Engineer: The target is a bacterial four-helix bundle copper-binding protein: MHTVTAMINAHPNTTDGLDVAKLAECIAACFECAATCTSCADACLAEDMVAELRDCIRTDLDCADICATTGMVLSRRTGSDLTTVKAQLEACRVACAECASECEQHAGMHEHCKVCAEACRRCEKACEELLAVIGN

The starting design is an 85-residue minibinder: VDVRELMALLGEILKREEMTDVEGYYKIQRKLKEMVRRGRDDEGLEERAFNEIKFLLREMYKKAGRFDEKKVEEIVEELRRKYNQ

Backbone model:
Amino acid sequence: MHTVTAMINAHPNTTDGLDVAKLAECIAACFECAATCTSCADACLAEDMVAELRDCIRTDLDCADICATTGMVLSRRTGSDLTTVKAQLEACRVACAECASECEQHAGMHEHCKVCAEACRRCEKACEELLAVIGN
Amino acid sequence: VDVRELMALLGEILKREEMTDVEGYYKIQRKLKEMVRRGRDDEGLEERAFNEIKFLLREMYKKAGRFDEKKVEEIVEELRRKYNQ
Repeated sequence: MHTVTAMINAHPNTTDGLDVAKLAECIAACFECAATCTSCADACLAEDMVAELRDCIRTDLDCADICATTGMVLSRRTGSDLTTVKAQLEACRVACAECASECEQHAGMHEHCKVCAEACRRCEKACEELLAVIGN
Repeated sequence: VDVRELMALLGEILKREEMTDVEGYYKIQRKLKEMVRRGRDDEGLEERAFNEIKFLLREMYKKAGRFDEKKVEEIVEELRRKYNQ
């Protein structure tokens, strides 16, 4: 979070009209979620009951890819096309919600699924809140 | 019947109860998914799902040497309350 905010403020483009706090939170949540989902998918592969975790593994991998891309796109402030950014944010919000729901089914049995679900809910919320204010 | 929500709620309760039978837990999930896939989406499906959860919870507690009918009924009632909120 600290470094993300510092880079937003250091960028030569003005922050006038930008919700710096919501942007920074969403960027940070996206990269944390990408790392967490990557780790959770791998942890699921190591479980004895791996066959029951196939859907969790797949949703983790999809969410990790989408969140990593979202974090990178949001970090870029030189583009002119908010339409693509908004579409990516919507996809990320949906992917995080889906991943959170899938991981929550396993959270009582696997701590790594609990941790991942929490990261996905944080990221879902961050995407939702940024979407609500990103209009310009 | 939302299997993801039921299993998330059940998993929280079983963790609190220190019931660590992962195999039994996923047997419940598998059975619920099968019931939703085969079953008609009618008024009785939810009740059949809770009856099946109760049956399989009894088996889990018996296997663990911890069978207590009152405990199993309390878990099912708590699950029903949370699911219907």

How does it sit?

Analyst: The structures and outcomes here are a model's predictions, plausible but unverified by measurement. On the binder's first helix, Arg4 forms salt bridges with target Glu98 and Glu102, while Ala8 and Leu14 rest against target Glu104 and Met109, respectively. The second helix meets target Met49, Glu52, Gln105, His106 and Met109.

Engineer: Binder Val22, on the second helix, touches target Met109. What would you anticipate from Val22Lys?

Analyst: A predicted improvement, making this the running best. Lys22 lies against target Met49 and His110 as well as Met109, so its longer chain probably covers surface that valine cannot reach.

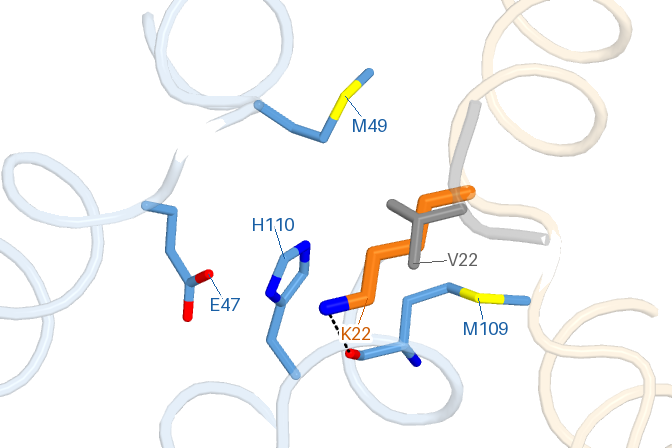
Val22Lys, with the old side chain gray, the new one orange, and target Glu47, Met49, Met109 and His110 blue. In every panel, a dashed line is a polar contact in that particular model; the text counts only contacts that most of the models share.

Engineer: Binder Lys15 touches target Gly108 and pairs with Glu111, close to Lys114. Binder Tyr25 touches target Met109 and hydrogen-bonds to Gln105's backbone. Is binding gained or reduced with Lys15Asn plus Tyr25Phe?

Analyst: Gained, in the model, and both carry forward. Asn15 hydrogen-bonds to the backbone of target Gly108, and Phe25 keeps the Met109 contact. The new bond and relief from like-charge repulsion may outweigh the lost interactions, but neither mutation can be credited alone.

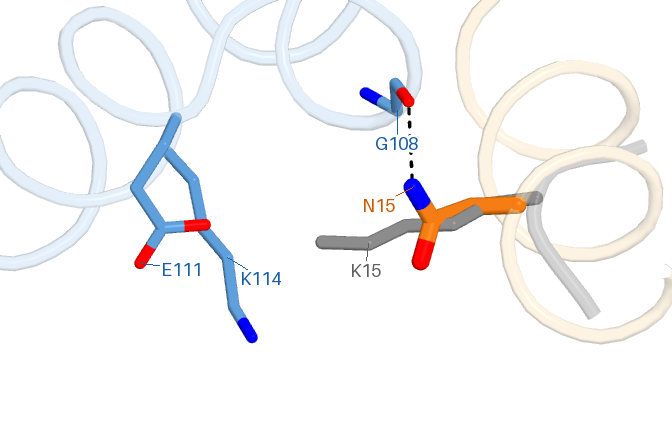
Lys15Asn beside target Gly108, Glu111 and Lys114.

Engineer: Does Phe25Val, at that contact with target Met109, weaken or strengthen binding?

Analyst: It sharply weakens predicted binding, and no reliable pose emerges. Valine is probably too short to replace the ring, and it favors helices less. Phe25 stays.

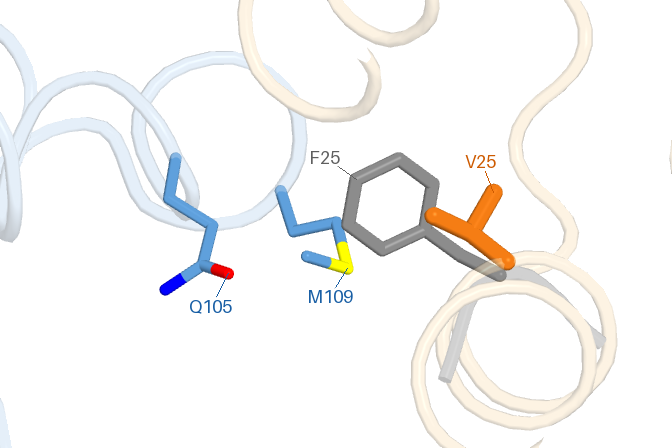
Phe25Val with target Gln105 and Met109.

Engineer: Binder Met7 grazes target Gln105, and Asp21, in a binder loop, grazes target Met109. What would you expect from Met7Leu with Asp21Gly?

Analyst: A predicted decline. Leu7 settles against Gln105, but Gly21 makes no lasting contact, and binder Lys22 and Glu23 lose their packing against target Met49. Glycine may loosen the loop, though the two effects cannot be separated.

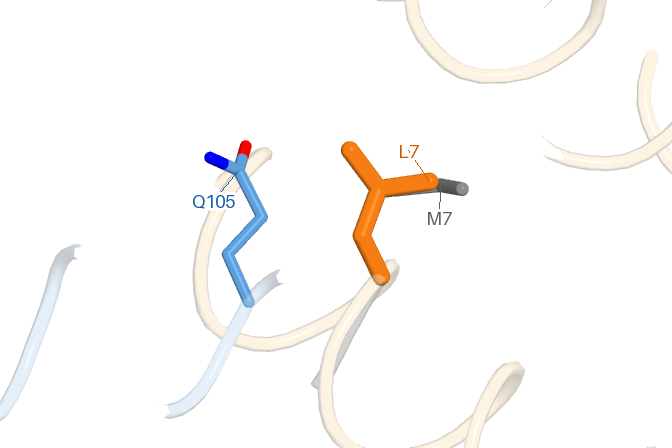
Met7Leu beside target Gln105.

Engineer: Thr20, in the same loop, brushes target Gly108 and Met109. Is binding gained or reduced with Thr20Tyr?

Analyst: Reduced, by prediction. Tyr20 only skims Met109. Binder Lys22 gains a salt bridge to target Glu47, while binder Arg4 loses packing against target Glu102. These shifts don't clearly explain the decline.

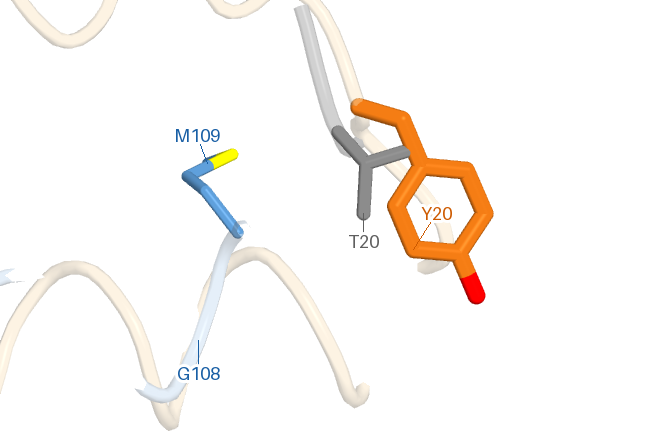
Thr20Tyr near target Gly108 and Met109.

Engineer: Binder Met7 lightly touches target Gln105, and binder Asn15 bonds to target Gly108. Does Met7Asp with Asn15Trp weaken or strengthen binding?

Analyst: It greatly weakens modelled binding, leaving the binder's placement uncertain. Tryptophan may crowd the target backbone, and aspartate brings negative charge toward an acidic surface. Either could be responsible.

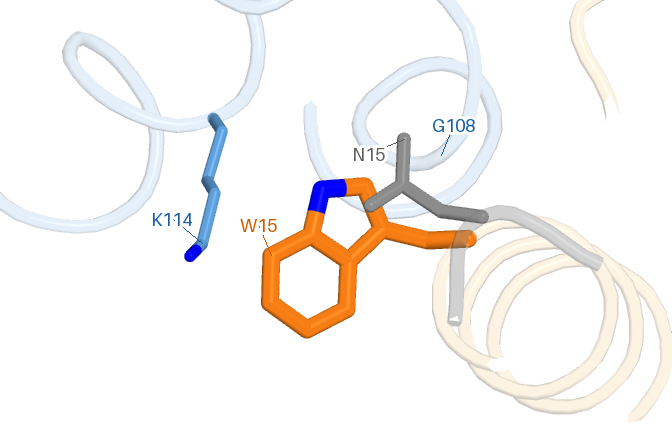
Asn15Trp with target Gly108 and Lys114.

Engineer: Binder Glu12 just reaches target Gly108, the partner of binder Asn15. What would you anticipate from Glu12Ala plus Asn15Asp?

Analyst: A computed decline. Ala12 remains marginal, and Asp15 touches Gly108 without the hydrogen bond. Aspartate lacks asparagine's amide donor, a plausible cause, although Glu12Ala may contribute.

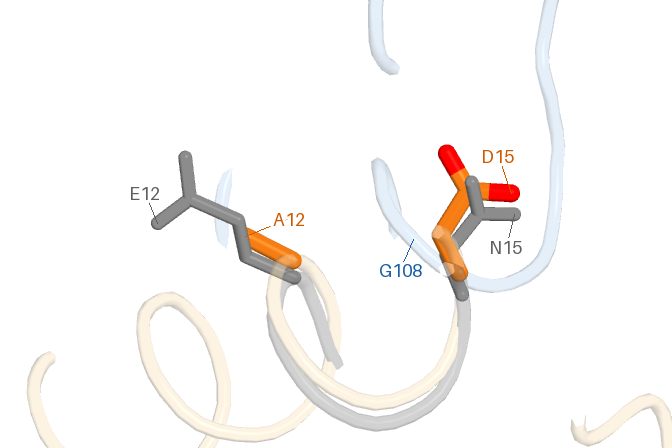
Asn15Asp and Glu12Ala beside target Gly108.

Engineer: Gln29, on the binder's second helix, hydrogen-bonds to target Gln105. Is binding gained or reduced with Gln29Arg?

Analyst: Gained, the model predicts, and this mutant becomes the running best. Arg29 keeps that bond and adds a salt bridge to target Glu52. Binder Arg30 now also packs against Glu52, while binder Glu23 eases off target Met49. Arginine's reach and charge probably let it serve both partners.

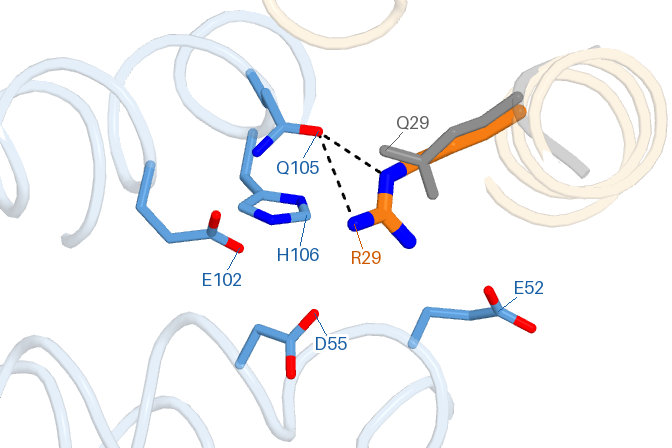
Gln29Arg among target Glu52, Asp55, Glu102, Gln105 and His106.

Engineer: Binder Arg30 has a salt bridge to target Glu52, and binder Met7 still grazes target Gln105. Does Met7Phe with Arg30Asn weaken or strengthen binding?

Analyst: It weakens predicted binding severely. Phe7 rests on Gln105, but Asn30 offers Glu52 only a hydrogen bond, and binder Arg4 loses packing against target Ser101 and Glu102. The missing charge may matter, as may the ring's bulk near Arg4.

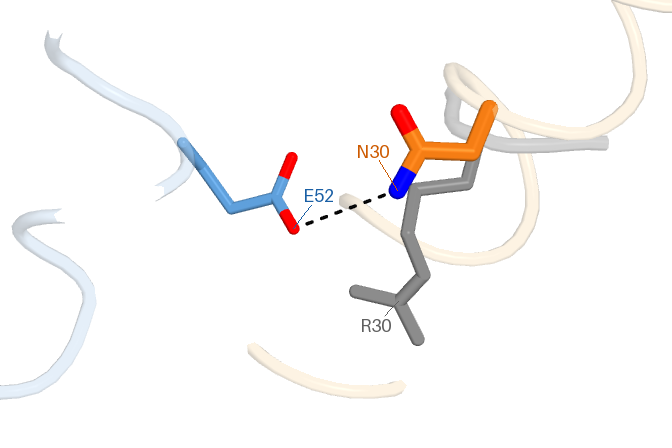
Arg30Asn beside target Glu52.

Engineer: Binder Tyr26 nestles against target Met49, Glu52 and His106, and hydrogen-bonds to His106 and His110. What would you expect from Tyr26His?

Analyst: A large predicted decline. His26 loses both interactions with His106 and keeps the rest. Binder Met7, Lys22 and Arg29 gain contacts without making up for it, which suggests that tyrosine's reach to target His106 matters.

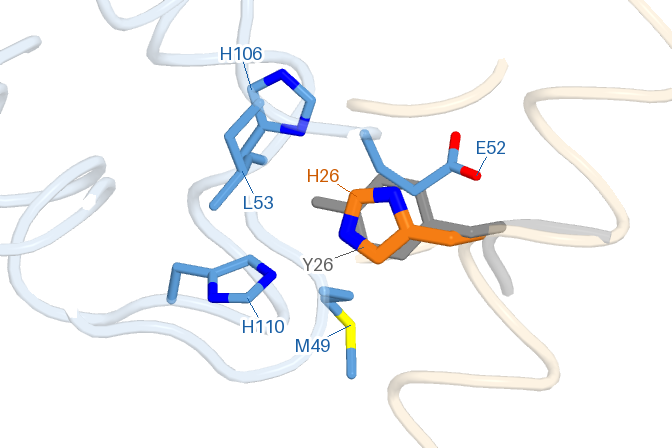
Tyr26His among target Met49, Glu52, Leu53, His106 and His110.

Engineer: Binder Ala8 touches target Glu104, and binder Arg29 links target Glu52 and Gln105. Is binding gained or reduced with Ala8Lys plus Arg29His?

Analyst: Neither; the prediction is about the same, so the running best stands. Lys8 touches Glu104 without a salt bridge, and His29 keeps only the Gln105 bond. The mutations may offset each other, or both may matter little.

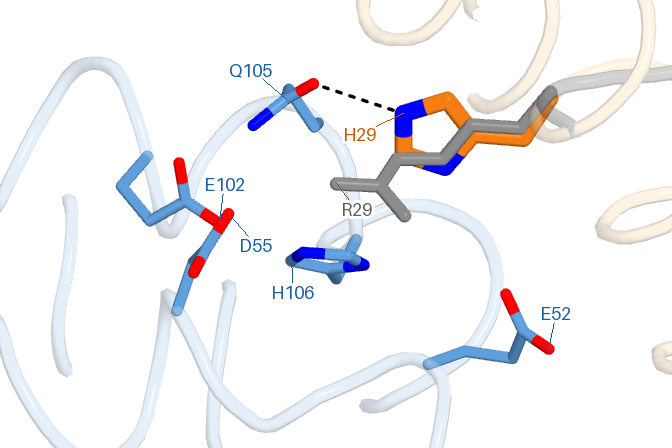
Arg29His with target Glu52, Asp55, Glu102, Gln105 and His106.

Engineer: Binder Arg4 pairs with target Glu98 and Glu102, and binder Tyr26 bonds to target His106 and His110. Does Arg4Pro with Tyr26Trp weaken or strengthen binding?

Analyst: It drastically weakens computed binding, with no trustworthy pose. Proline removes the charge and may distort the first helix, while tryptophan may not fit tyrosine's site. Their shares are unknown.

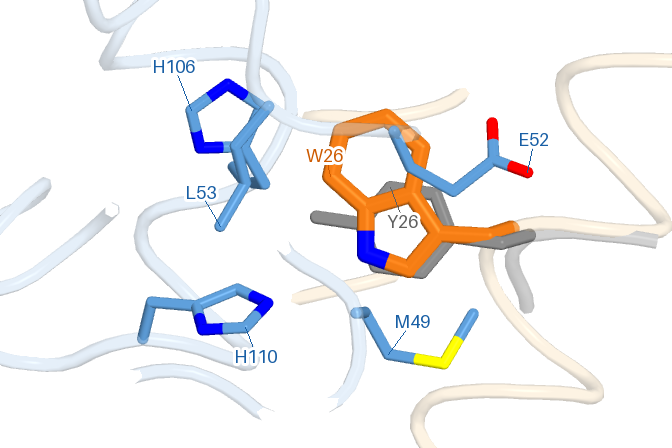
Tyr26Trp with target Met49, Glu52, Leu53, His106 and His110.

Engineer: What would you anticipate from Tyr26Thr alone, replacing the ring that meets those target histidines?

Analyst: A steep predicted decline, and the model cannot place the binder with confidence. Threonine has a hydroxyl too, but is probably far too short to span the site.

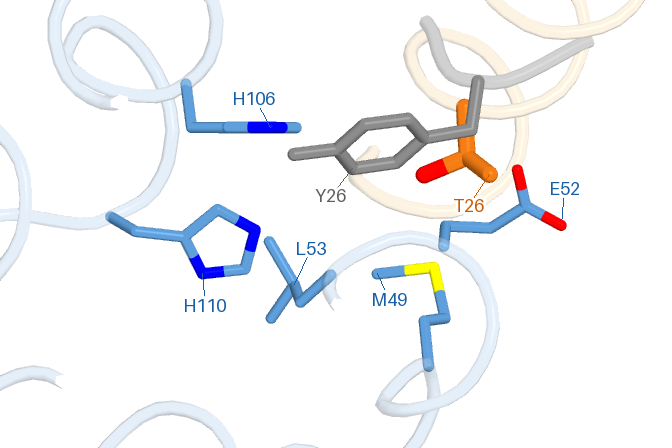
Tyr26Thr near target Met49, Glu52, Leu53, His106 and His110.

Engineer: Besides its salt bridges, binder Arg4 lies along target Ser101, Glu102 and Gln105. Is binding gained or reduced with Arg4Glu?

Analyst: Reduced, in the model. Glu4 hydrogen-bonds to Ser101 and touches Gln105, and binder Glu23 regains packing against target Met49. But the salt bridges vanish, and Glu4 sits near the like-charged Glu102, which likely explains the loss.

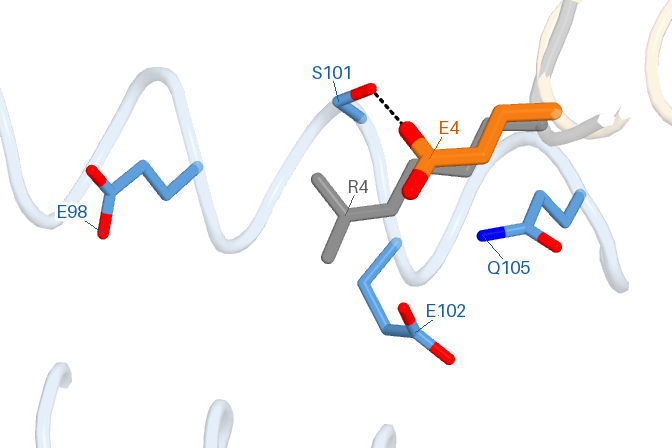
Arg4Glu beside target Glu98, Ser101, Glu102 and Gln105.

Engineer: In the running best, Glu23 only brushes target Met49. Does Glu23Gln weaken or strengthen binding?

Analyst: Neither; predicted binding is steady, and Glu23 stays. Gln23 makes the same faint contact, so the charge here appears to matter little.

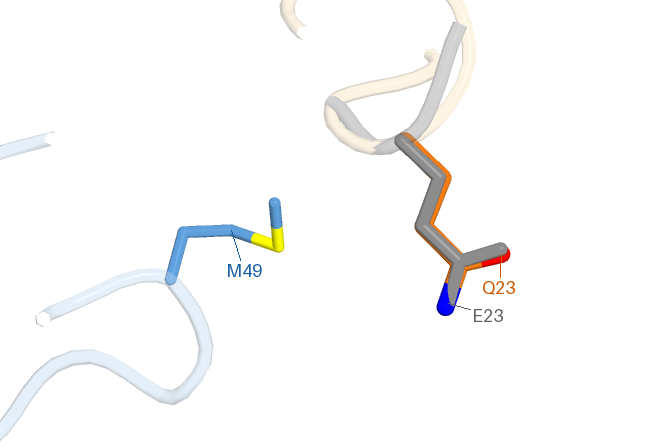
Glu23Gln beside target Met49.

Engineer: Binder Lys22 covers target Met49, Met109 and His110, while binder Arg29 holds target Glu52 and Gln105. What would you expect from Lys22Trp plus Arg29Glu?

Analyst: A large computed decline, with no dependable pose. Glu29 could repel target Glu52, and Trp22 could be too bulky, but this mutant isolates neither effect.

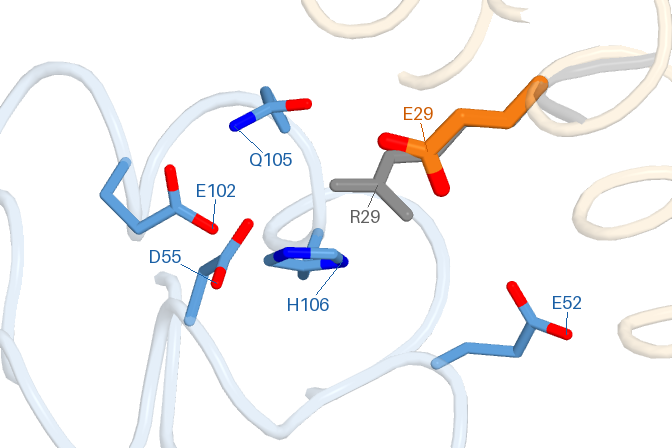
Arg29Glu laid onto the earlier design's pose, with target Glu52, Asp55, Glu102, Gln105 and His106.

Engineer: Which design comes out best overall?

Analyst: The one carrying Lys15Asn, Val22Lys, Tyr25Phe and Gln29Arg. It is predicted to bind far better than the start, with a confidently modelled interface. Its sequence is: VDVRELMALLGEILNREEMTDKEGFYKIRRKLKEMVRRGRDDEGLEERAFNEIKFLLREMYKKAGRFDEKKVEEIVEELRRKYNQ

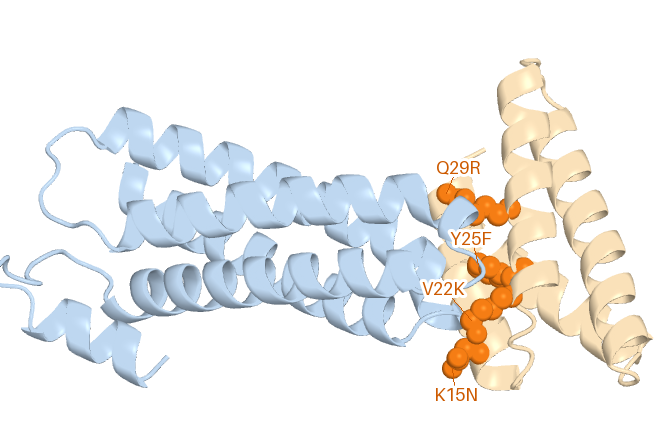
The final complex, with the target pale blue, the binder pale orange, and side chains that differ from the start as orange spheres.

Engineer: What does this target want from a binder?

Analyst: The predictions favor aromatic packing flanked by positive charge. At binder position 26 they favor tyrosine, which reaches target His106 and His110. Around target Met109, they favor a ring at binder position 25 and lysine's long chain at 22, with Leu14 alongside. Binder Arg4 complements target Glu98 and Glu102, while binder Arg29 and Arg30 meet target Glu52, though histidine at 29 is tolerated together with Lys8. At binder position 15, a small neutral hydrogen-bond donor appears to suit the backbone of target Gly108. The evidence for positions 15 and 30 comes only from paired mutations.

The predictions disfavor shrinking the binder's rings at 25 or 26, reversing the charge at 4, and putting tyrosine at loop position 20. Paired mutations also suggest caution with acidic side chains at 7, 15 and 29.